Interviewer: What surface of the target, a Corynebacterium haloacid dehalogenase, does this nanobody cover?

Designer: A stretch of strand with its neighbouring helices and loops, where hydrophobic and charged residues mix. All structures and outcomes here are computed, not measured.

Interviewer: The target sequence is: MKLLVDLPGTLVRTPRDARDRALLQAAGIYDVASEQAQKFWQVFAGLRPAYFSGDLGDQRFWQQMIARVGLDDCDIAEAIAADTNPSNHLDTEVWGCIDSLLDAGMSVGGTANCPLSQAQNLRSQHPQFAELDALVLSCDIGVALPDERMLEVAADAIGGSVRETMFISTNEGHLAAAAELGMCARLYLGVGQLCELVDQVSR

The starting nanobody is: QLQLVESGGGLVQAGGSMRLSCAASGFYARQIMGWHRQAPGKQRELVAKIDGGSPDYDDSVKGRFTISRDNTKNTVYLQMNSLKVEDTAVYYCAATLNLFINSKTYWGQGTQVTVSS

Backbone model:
Amino acid sequence: MKLLVDLPGTLVRTPRDARDRALLQAAGIYDVASEQAQKFWQVFAGLRPAYFSGDLGDQRFWQQMIARVGLDDCDIAEAIAADTNPSNHLDTEVWGCIDSLLDAGMSVGGTANCPLSQAQNLRSQHPQFAELDALVLSCDIGVALPDERMLEVAADAIGGSVRETMFISTNEGHLAAAAELGMCARLYLGVGQLCELVDQVSR
Amino acid sequence: QLQLVESGGGLVQAGGSMRLSCAASGFYARQIMGWHRQAPGKQRELVAKIDGGSPDYDDSVKGRFTISRDNTKNTVYLQMNSLKVEDTAVYYCAATLNLFINSKTYWGQGTQVTVSS
Repeated sequence: MKLLVDLPGTLVRTPRDARDRALLQAAGIYDVASEQAQKFWQVFAGLRPAYFSGDLGDQRFWQQMIARVGLDDCDIAEAIAADTNPSNHLDTEVWGCIDSLLDAGMSVGGTANCPLSQAQNLRSQHPQFAELDALVLSCDIGVALPDERMLEVAADAIGGSVRETMFISTNEGHLAAAAELGMCARLYLGVGQLCELVDQVSR
Repeated sequence: QLQLVESGGGLVQAGGSMRLSCAASGFYARQIMGWHRQAPGKQRELVAKIDGGSPDYDDSVKGRFTISRDNTKNTVYLQMNSLKVEDTAVYYCAATLNLFINSKTYWGQGTQVTVSS
């Protein structure tokens, strides 16, 4: 059995409230309950698939945000920074379990939806990622979860078939895609779940 | 599942032309597509690659071969002109993904090109 971990909300933690406030502030939106803020989040969500795949770069994503929302005072550089370089941290207990699985000879890889600039920041911030058997980012391959092709690439990259692969994620749509492919899809329940797997492999 | 299927090979007279096609299924938009060849008893060598829309060629084929890409059909082509006997080889389509840690190259089955004098 081989393991894929969907990194957002498992290994990689983002202070979402602070990021969301920084995004609205960069967009010139000071009333979080306004109709403009609601429209901001609707348009933001709609553009994310193309941003995650790399079809939209940073400038074009924010130019589209400005045009579609009607933003008068958007600071694009601040918006890019807030979105792609949040104060992420690596959950050290989750990493400890992943490192133990790797030491026991298990193939372990990661997946993440992220735009190109965020991928560049993650590469510079977390040298531990080089110890994984693979890390497949949506922007590197041009498709994003829940597109099943991303999971097929990831399973192949860790040297396995989809049927040999367990996929752990916090995202229901990502789990559904993994299950449709025939992976062992598991909702992430916390680091204890990974510790149990370490115990099983280490026997 | 990612698959690469080559077509268009065969027998051609020296000085002639041939067009190879490579259809990618399960394709994603951000790979480097290329053509490699392996002559009998030789190592596989790069012939041409295309990254985005930027072609690059081995010196032995510059001016004679043209690589092109149709993203709407997920297909890459190799137009081979002024063929020489030394172009005889099995031609392989390749797709290279630059992943975070490393790169992964997927290969087609190959198509034989034979240039007769």

Numbering runs sequentially along each chain, without an antibody scheme. The starting design has no reliable pose, so K104 in its CDR3 has no assignable contacts. Is K104L harmful or helpful?

Designer: Very helpful, by prediction, and this candidate becomes the incumbent, the design to beat. L104 rests against target D156 and A157. Leucine probably suits that helix surface because it can be buried without stripping water from a charge of its own.

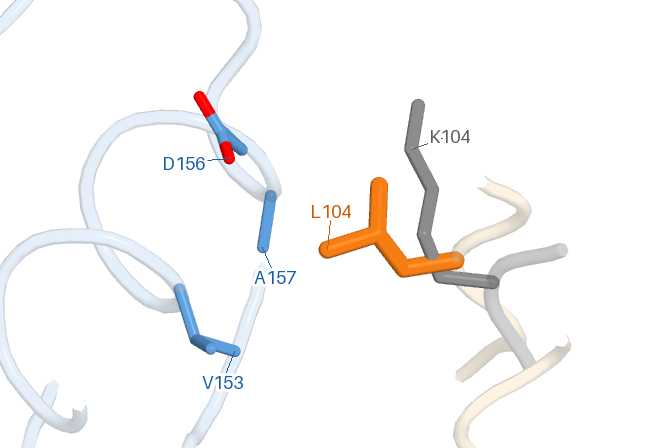
K104L beside target V153, D156 and A157, with the old side chain gray, the new one orange and target residues blue. Dashes in these pictures mark polar contacts in a single prediction; a bond that most other predictions lack is treated as absent in the text.

Interviewer: In CDR1, R30 hydrogen-bonds to the target backbone at S53, G54 and C139 and lies against D140, I141 and G142. In CDR3, Y106 touches and hydrogen-bonds to target D156. How does R30L/Y106W affect the favourability of binding?

Designer: Predicted favourability falls sharply, and no convincing pose remains. Losing arginine's hydrogen bonds, tyrosine's hydroxyl or both could be responsible.

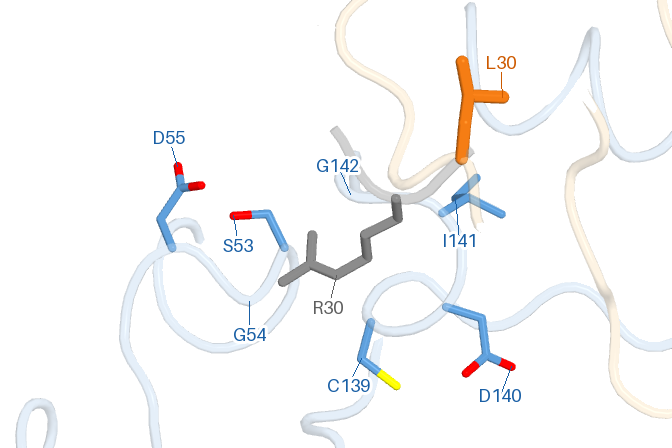
R30L with target S53, G54 and C139 to G142.

Interviewer: R30L/L99W pairs that CDR1 mutation with one at CDR3's L99, which touches target V136. Is it better than the incumbent, worse or the same?

Designer: Far worse in the model, with no dependable placement. Leucine cannot replace arginine's hydrogen bonds, and tryptophan may crowd the strand, but the effects cannot be separated.

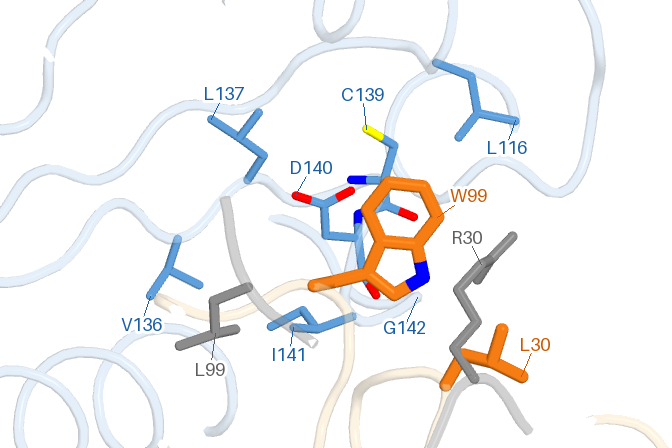
R30L/L99W laid onto the incumbent's pose, with target V136, L137 and C139 to G142.

Interviewer: CDR3's F100 contacts target L122, R123, F129, L135 and L137, and pairs its backbone with L135. Binder L104 meets target D156 and A157. Does F100Q/L104F hurt or help?

Designer: It is predicted to hurt badly, leaving the pose uncertain. Glutamine may be too polar for that largely hydrophobic patch, or phenylalanine too bulky at 104.

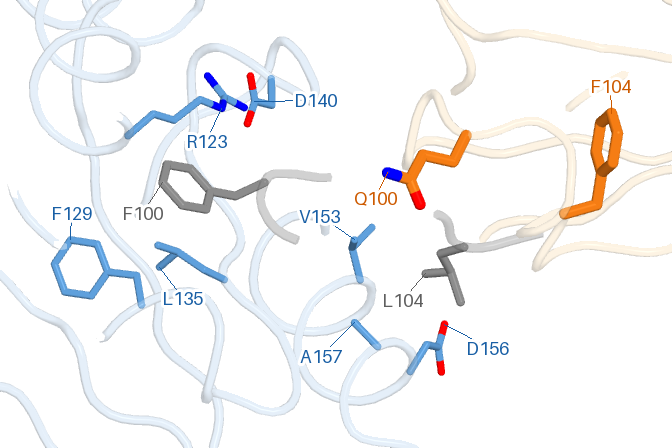
F100Q/L104F laid onto the incumbent's pose, with target R123, F129, L135, D156 and A157.

Interviewer: CDR3's L97 and L99 touch target V153 and V136, respectively. What does L97P/L99M do to binding?

Designer: Expected binding weakens greatly, and no trustworthy complex emerges. Proline restricts the backbone and may distort the loop, though methionine could contribute.

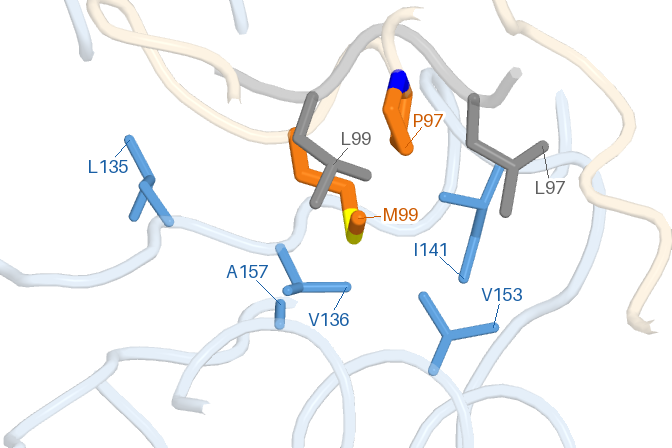
L97P/L99M with target V136, I141 and V153.

Interviewer: CDR3's I101 sits among target F129, A130, L132, A134 and L135, while binder Y106 bonds to target D156. How does I101L/Y106R compare with the incumbent?

Designer: Worse, as modelled. L101 keeps the same partners, R106 forms a salt bridge with D156, and L97 gains target I141. However, F100 loses target L122 and L104 loses target A157, so the charge pair may not repay the altered packing.

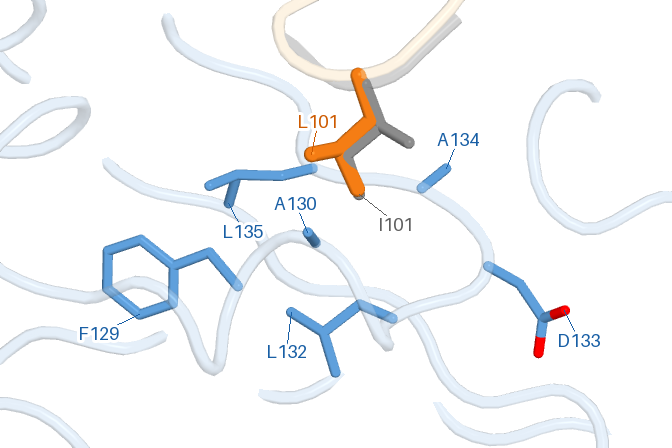
I101L with target F129, A130 and L132 to L135.

Interviewer: CDR3's N102 hydrogen-bonds to the backbone of target D133. Is N102V/Y106A, which also removes the tyrosine at target D156, harmful or helpful?

Designer: Harmful, the prediction suggests. V102 touches target A157 instead, and A106 has no steady partner. I101 picks up target D133, but L99 loses target V136 and F100 loses target L122 and L137. The original hydrogen bonds may help hold CDR3 in position.

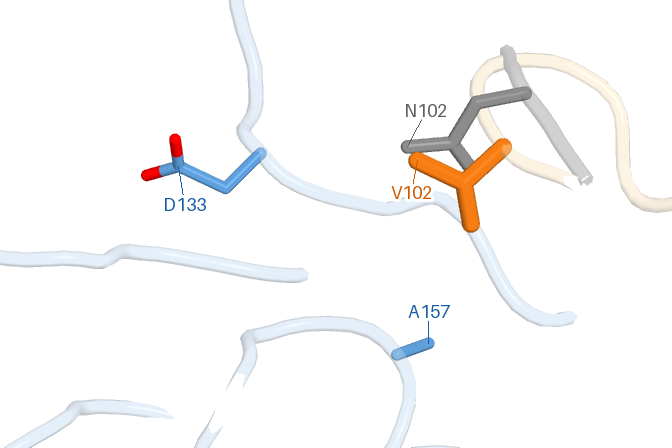
N102V with target D133 and A157.

Interviewer: I101T/Y106T puts threonine in place of both the isoleucine at the target's F129 patch and the tyrosine at its D156. Does binding become more or less favourable?

Designer: Less, by computation. T101 retains only target A130 and T106 makes no lasting contact, although L97 gains target I141. Threonine may be too small in either place.

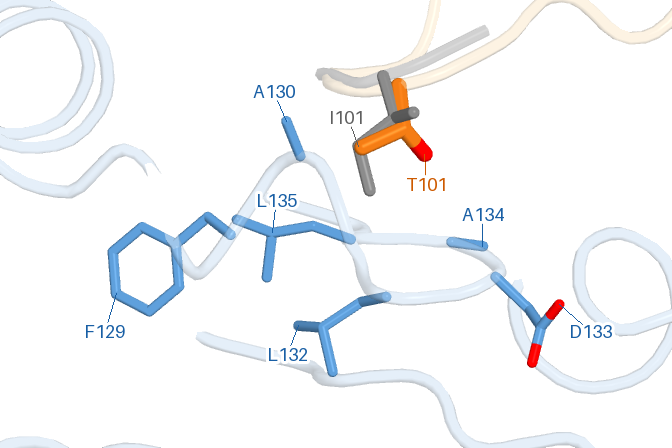
I101T with target F129, A130 and L132 to L135.

Interviewer: CDR1's Y28 grazes target I141 and R149, and binder F100 occupies the patch around target L135. Is Y28R/F100I better, worse or the same?

Designer: Much worse by prediction, without a settled pose. Arginine might be repelled by R149, or isoleucine, which branches next to the backbone, might fit poorly against the strand.

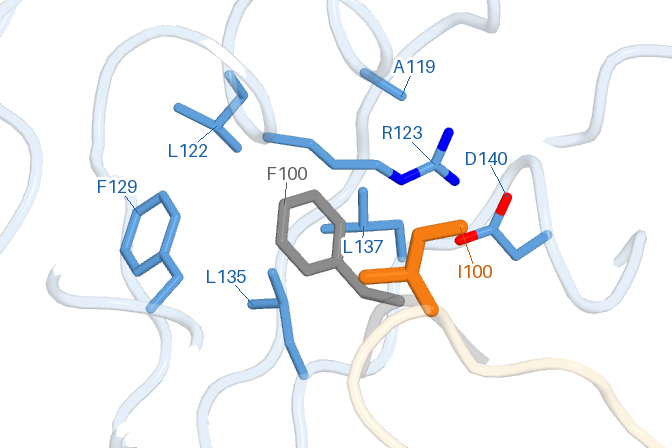
F100I with target L122, R123, F129, L135 and L137.

Interviewer: Y28F/F100A changes the same lightly touching tyrosine and well-packed phenylalanine. Harmful or helpful?

Designer: Helpful in the model, so both mutations join K104L in the incumbent. F28 has no steady contact. A100 keeps the backbone hydrogen bond with target L135 and still touches R123, L135 and L137. The ring at 100 thus appears dispensable, and backbone pairing may matter more, though neither mutation can claim the gain alone.

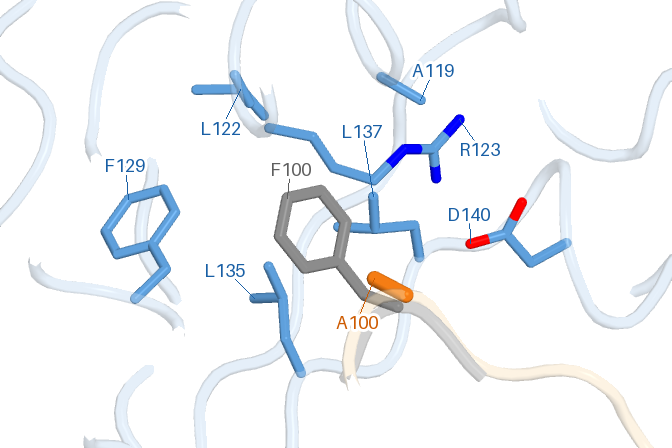
F100A with target R123, F129, L135 and L137.

Interviewer: Binder F28 now lacks a partner, while I101 lies against target F129, A130, L132, A134 and L135. How is binding affected by F28T/I101F?

Designer: Its predicted favourability rises, making this the incumbent. T28 hydrogen-bonds to the backbone of target I141, and F101 meets target R123, F129, A130 and L135. Binder G26 gains a bond to R149 and L97 reaches I141, while binder F27 leaves V143, R149 and V153. The new ring may use room vacated at 100, but either mutation could help.

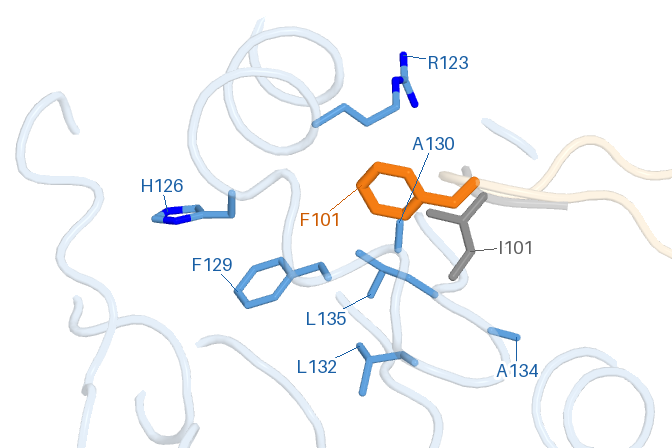
I101F with target R123, F129, A130 and L135.

Interviewer: In CDR1, the G26 backbone bonds to target R149. R30 now bonds to the target backbone at S53 and C139 and touches I141 and G142. Where does G26A/R30Q stand against the incumbent?

Designer: It is predicted to be worse. A26 keeps its bond, and binder L2 gains target R149 and E152. Q30 bonds to S53 and G142 but loses C139 and I141, perhaps because glutamine lacks arginine's reach and charge.

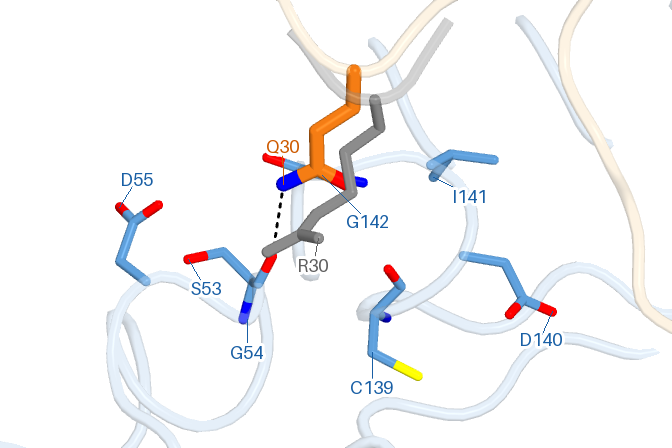
R30Q with target S53, C139, I141 and G142.

Interviewer: Binder N102 and Y106 hydrogen-bond to target D133 and D156, respectively. Does N102L/Y106D help or harm?

Designer: The computed harm is large, and no credible pose survives. Leucine's side chain cannot hydrogen-bond, and aspartate would probably be repelled by D156.

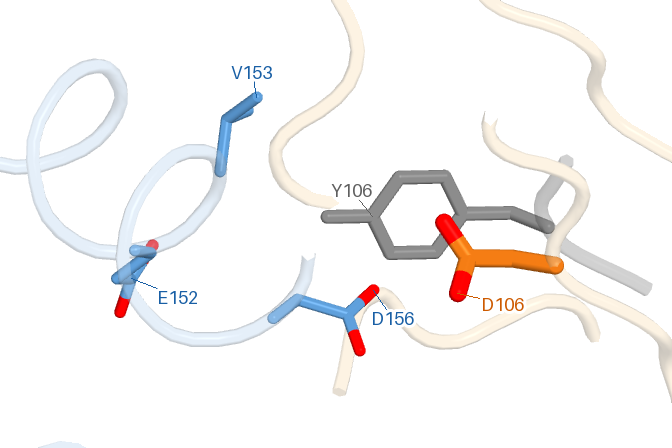
Y106D with target E152, V153 and D156.

Interviewer: CDR1's R30 and Q31 both bond to target backbone, the former at S53 and C139, the latter at I141. Which way does R30Q/Q31Y move affinity?

Designer: Predicted affinity drops steeply. Q30 lies against target D140, I141 and G142 without those bonds, Y31 only brushes target V153, and binder Q1 picks up target D156. Losing neighbouring hydrogen bonds together plausibly loosens CDR1.

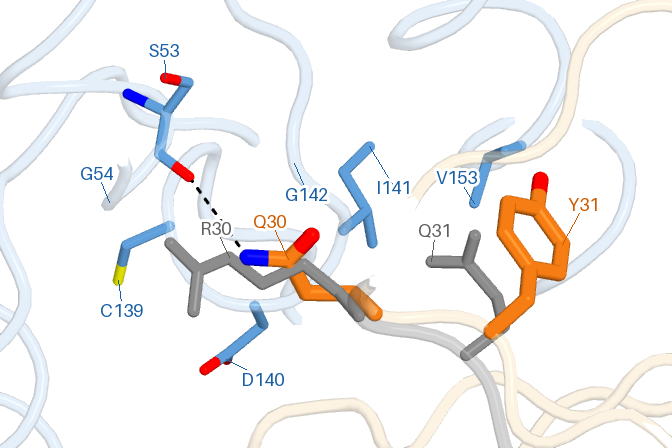
R30Q/Q31Y with target S53, C139 to G142, and V153.

Interviewer: Binder T28 and N102 bond to the target backbone at I141 and D133. Is T28F/N102S better, worse or the same?

Designer: Worse, as predicted. F28 packs against target V143, R149 and V153, and R30 gains a salt bridge with target D55. But S102 has no stable contact, and binder G26 and Q31 lose their hydrogen bonds. Serine may be too short, or the ring may shift CDR1.

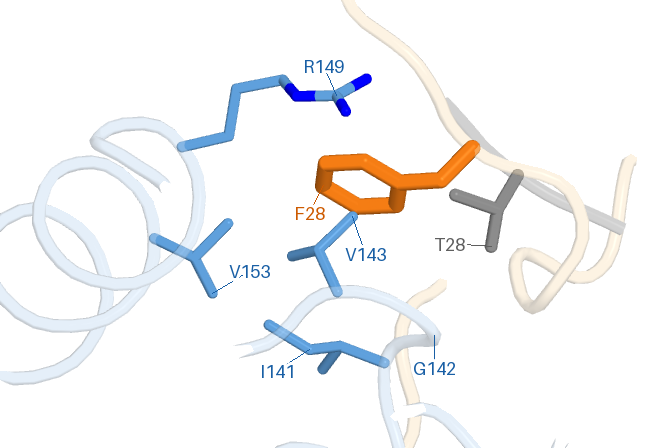
T28F with target I141, V143, R149 and V153.

Interviewer: Binder F101 nestles against target R123, F129, A130 and L135. Is F101D alone harmful or helpful?

Designer: Very harmful in the prediction. D101 merely skims F129 and A130. A100 loses its backbone bond with target L135 and its contact with L137, and N102 loses its bond to target D133. A charge on this hydrophobic patch seems to unseat the adjoining loop.

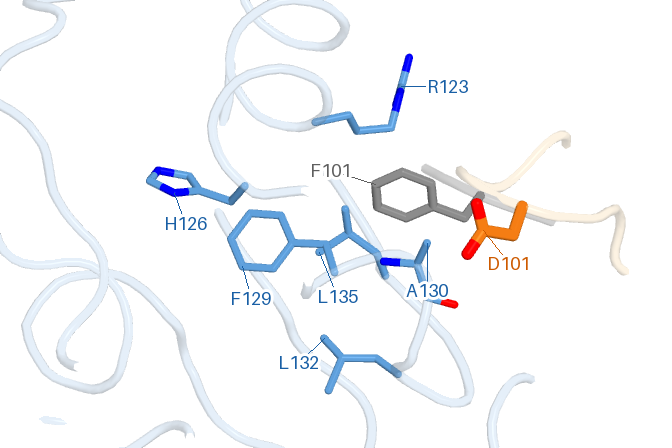
F101D with target R123, F129, A130 and L135.

Interviewer: F101L/N102P replaces that same ring and the asparagine bonded to target D133. What happens to the favourability of binding?

Designer: It falls a long way in the model. L101 touches target A130, A134 and L135 and takes over A100's backbone bond with L135. P102 meets target A134 and A157, while R30 loses its bond to target S53. The loop appears to slip along the strand, possibly because of proline.

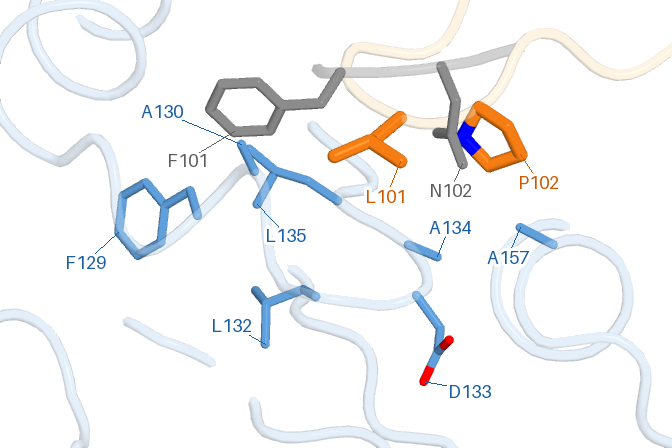
F101L/N102P with target A130, D133, A134, L135 and A157.

Interviewer: Binder T28 bonds to the backbone of target I141, and CDR3's N98 lightly touches target D140 and I141. How does T28F/N98R compare?

Designer: About the same by prediction, so the incumbent stays. F28 has no steady partner, and R98 remains as marginal as N98. R30 gains a salt bridge with target D55, while L97 loses target I141. These shifts may cancel, and T28's bond appears inessential.

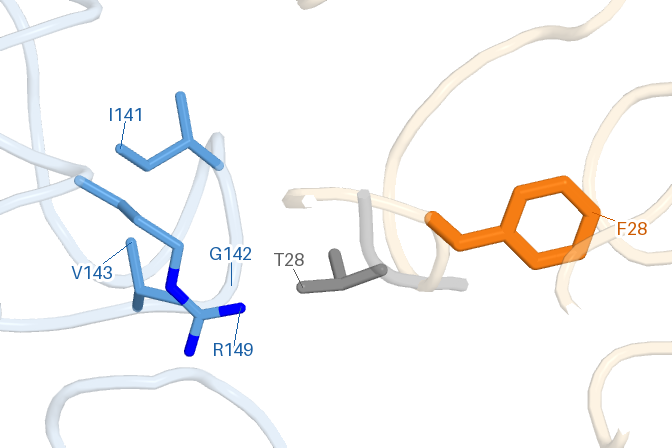
T28F with target I141, G142, V143 and R149.

Interviewer: Which design is best overall?

Designer: The one carrying Y28T/F100A/I101F/K104L, which has a confidently modelled interface and is predicted to bind far better than the start.

Its sequence is: QLQLVESGGGLVQAGGSMRLSCAASGFTARQIMGWHRQAPGKQRELVAKIDGGSPDYDDSVKGRFTISRDNTKNTVYLQMNSLKVEDTAVYYCAATLNLAFNSLTYWGQGTQVTVSS

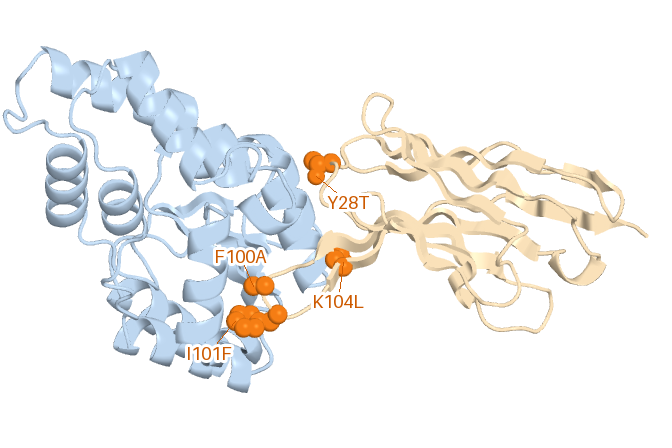
The whole final complex, with the target pale blue, the binder pale orange and side chains that differ from the start as orange spheres.

Interviewer: What does this target want from a binder?

Designer: The predictions favour a largely hydrophobic CDR3 laid along the target strand. Leucine at 104, against target D156 and A157, is the one gain traced to a single mutation. Binder L97 and L99 cover target I141, V153 and V136. Alanine suffices at 100, where the backbone pairs with target L135, and the favoured design has an aromatic ring at 101 beside target F129.

Around that core, they favour hydrogen bonds: binder R30 and Q31 to the target backbone at S53, C139 and I141, N102 to that of D133, and Y106 to target D156. Positions 28 and 98 look more tolerant.

The clearest thing to avoid is aspartate at 101. Prolines in CDR3, glutamine or isoleucine at 100, and replacements for R30, N102 or Y106 also fare poorly in the predictions, though that evidence comes only from paired mutations.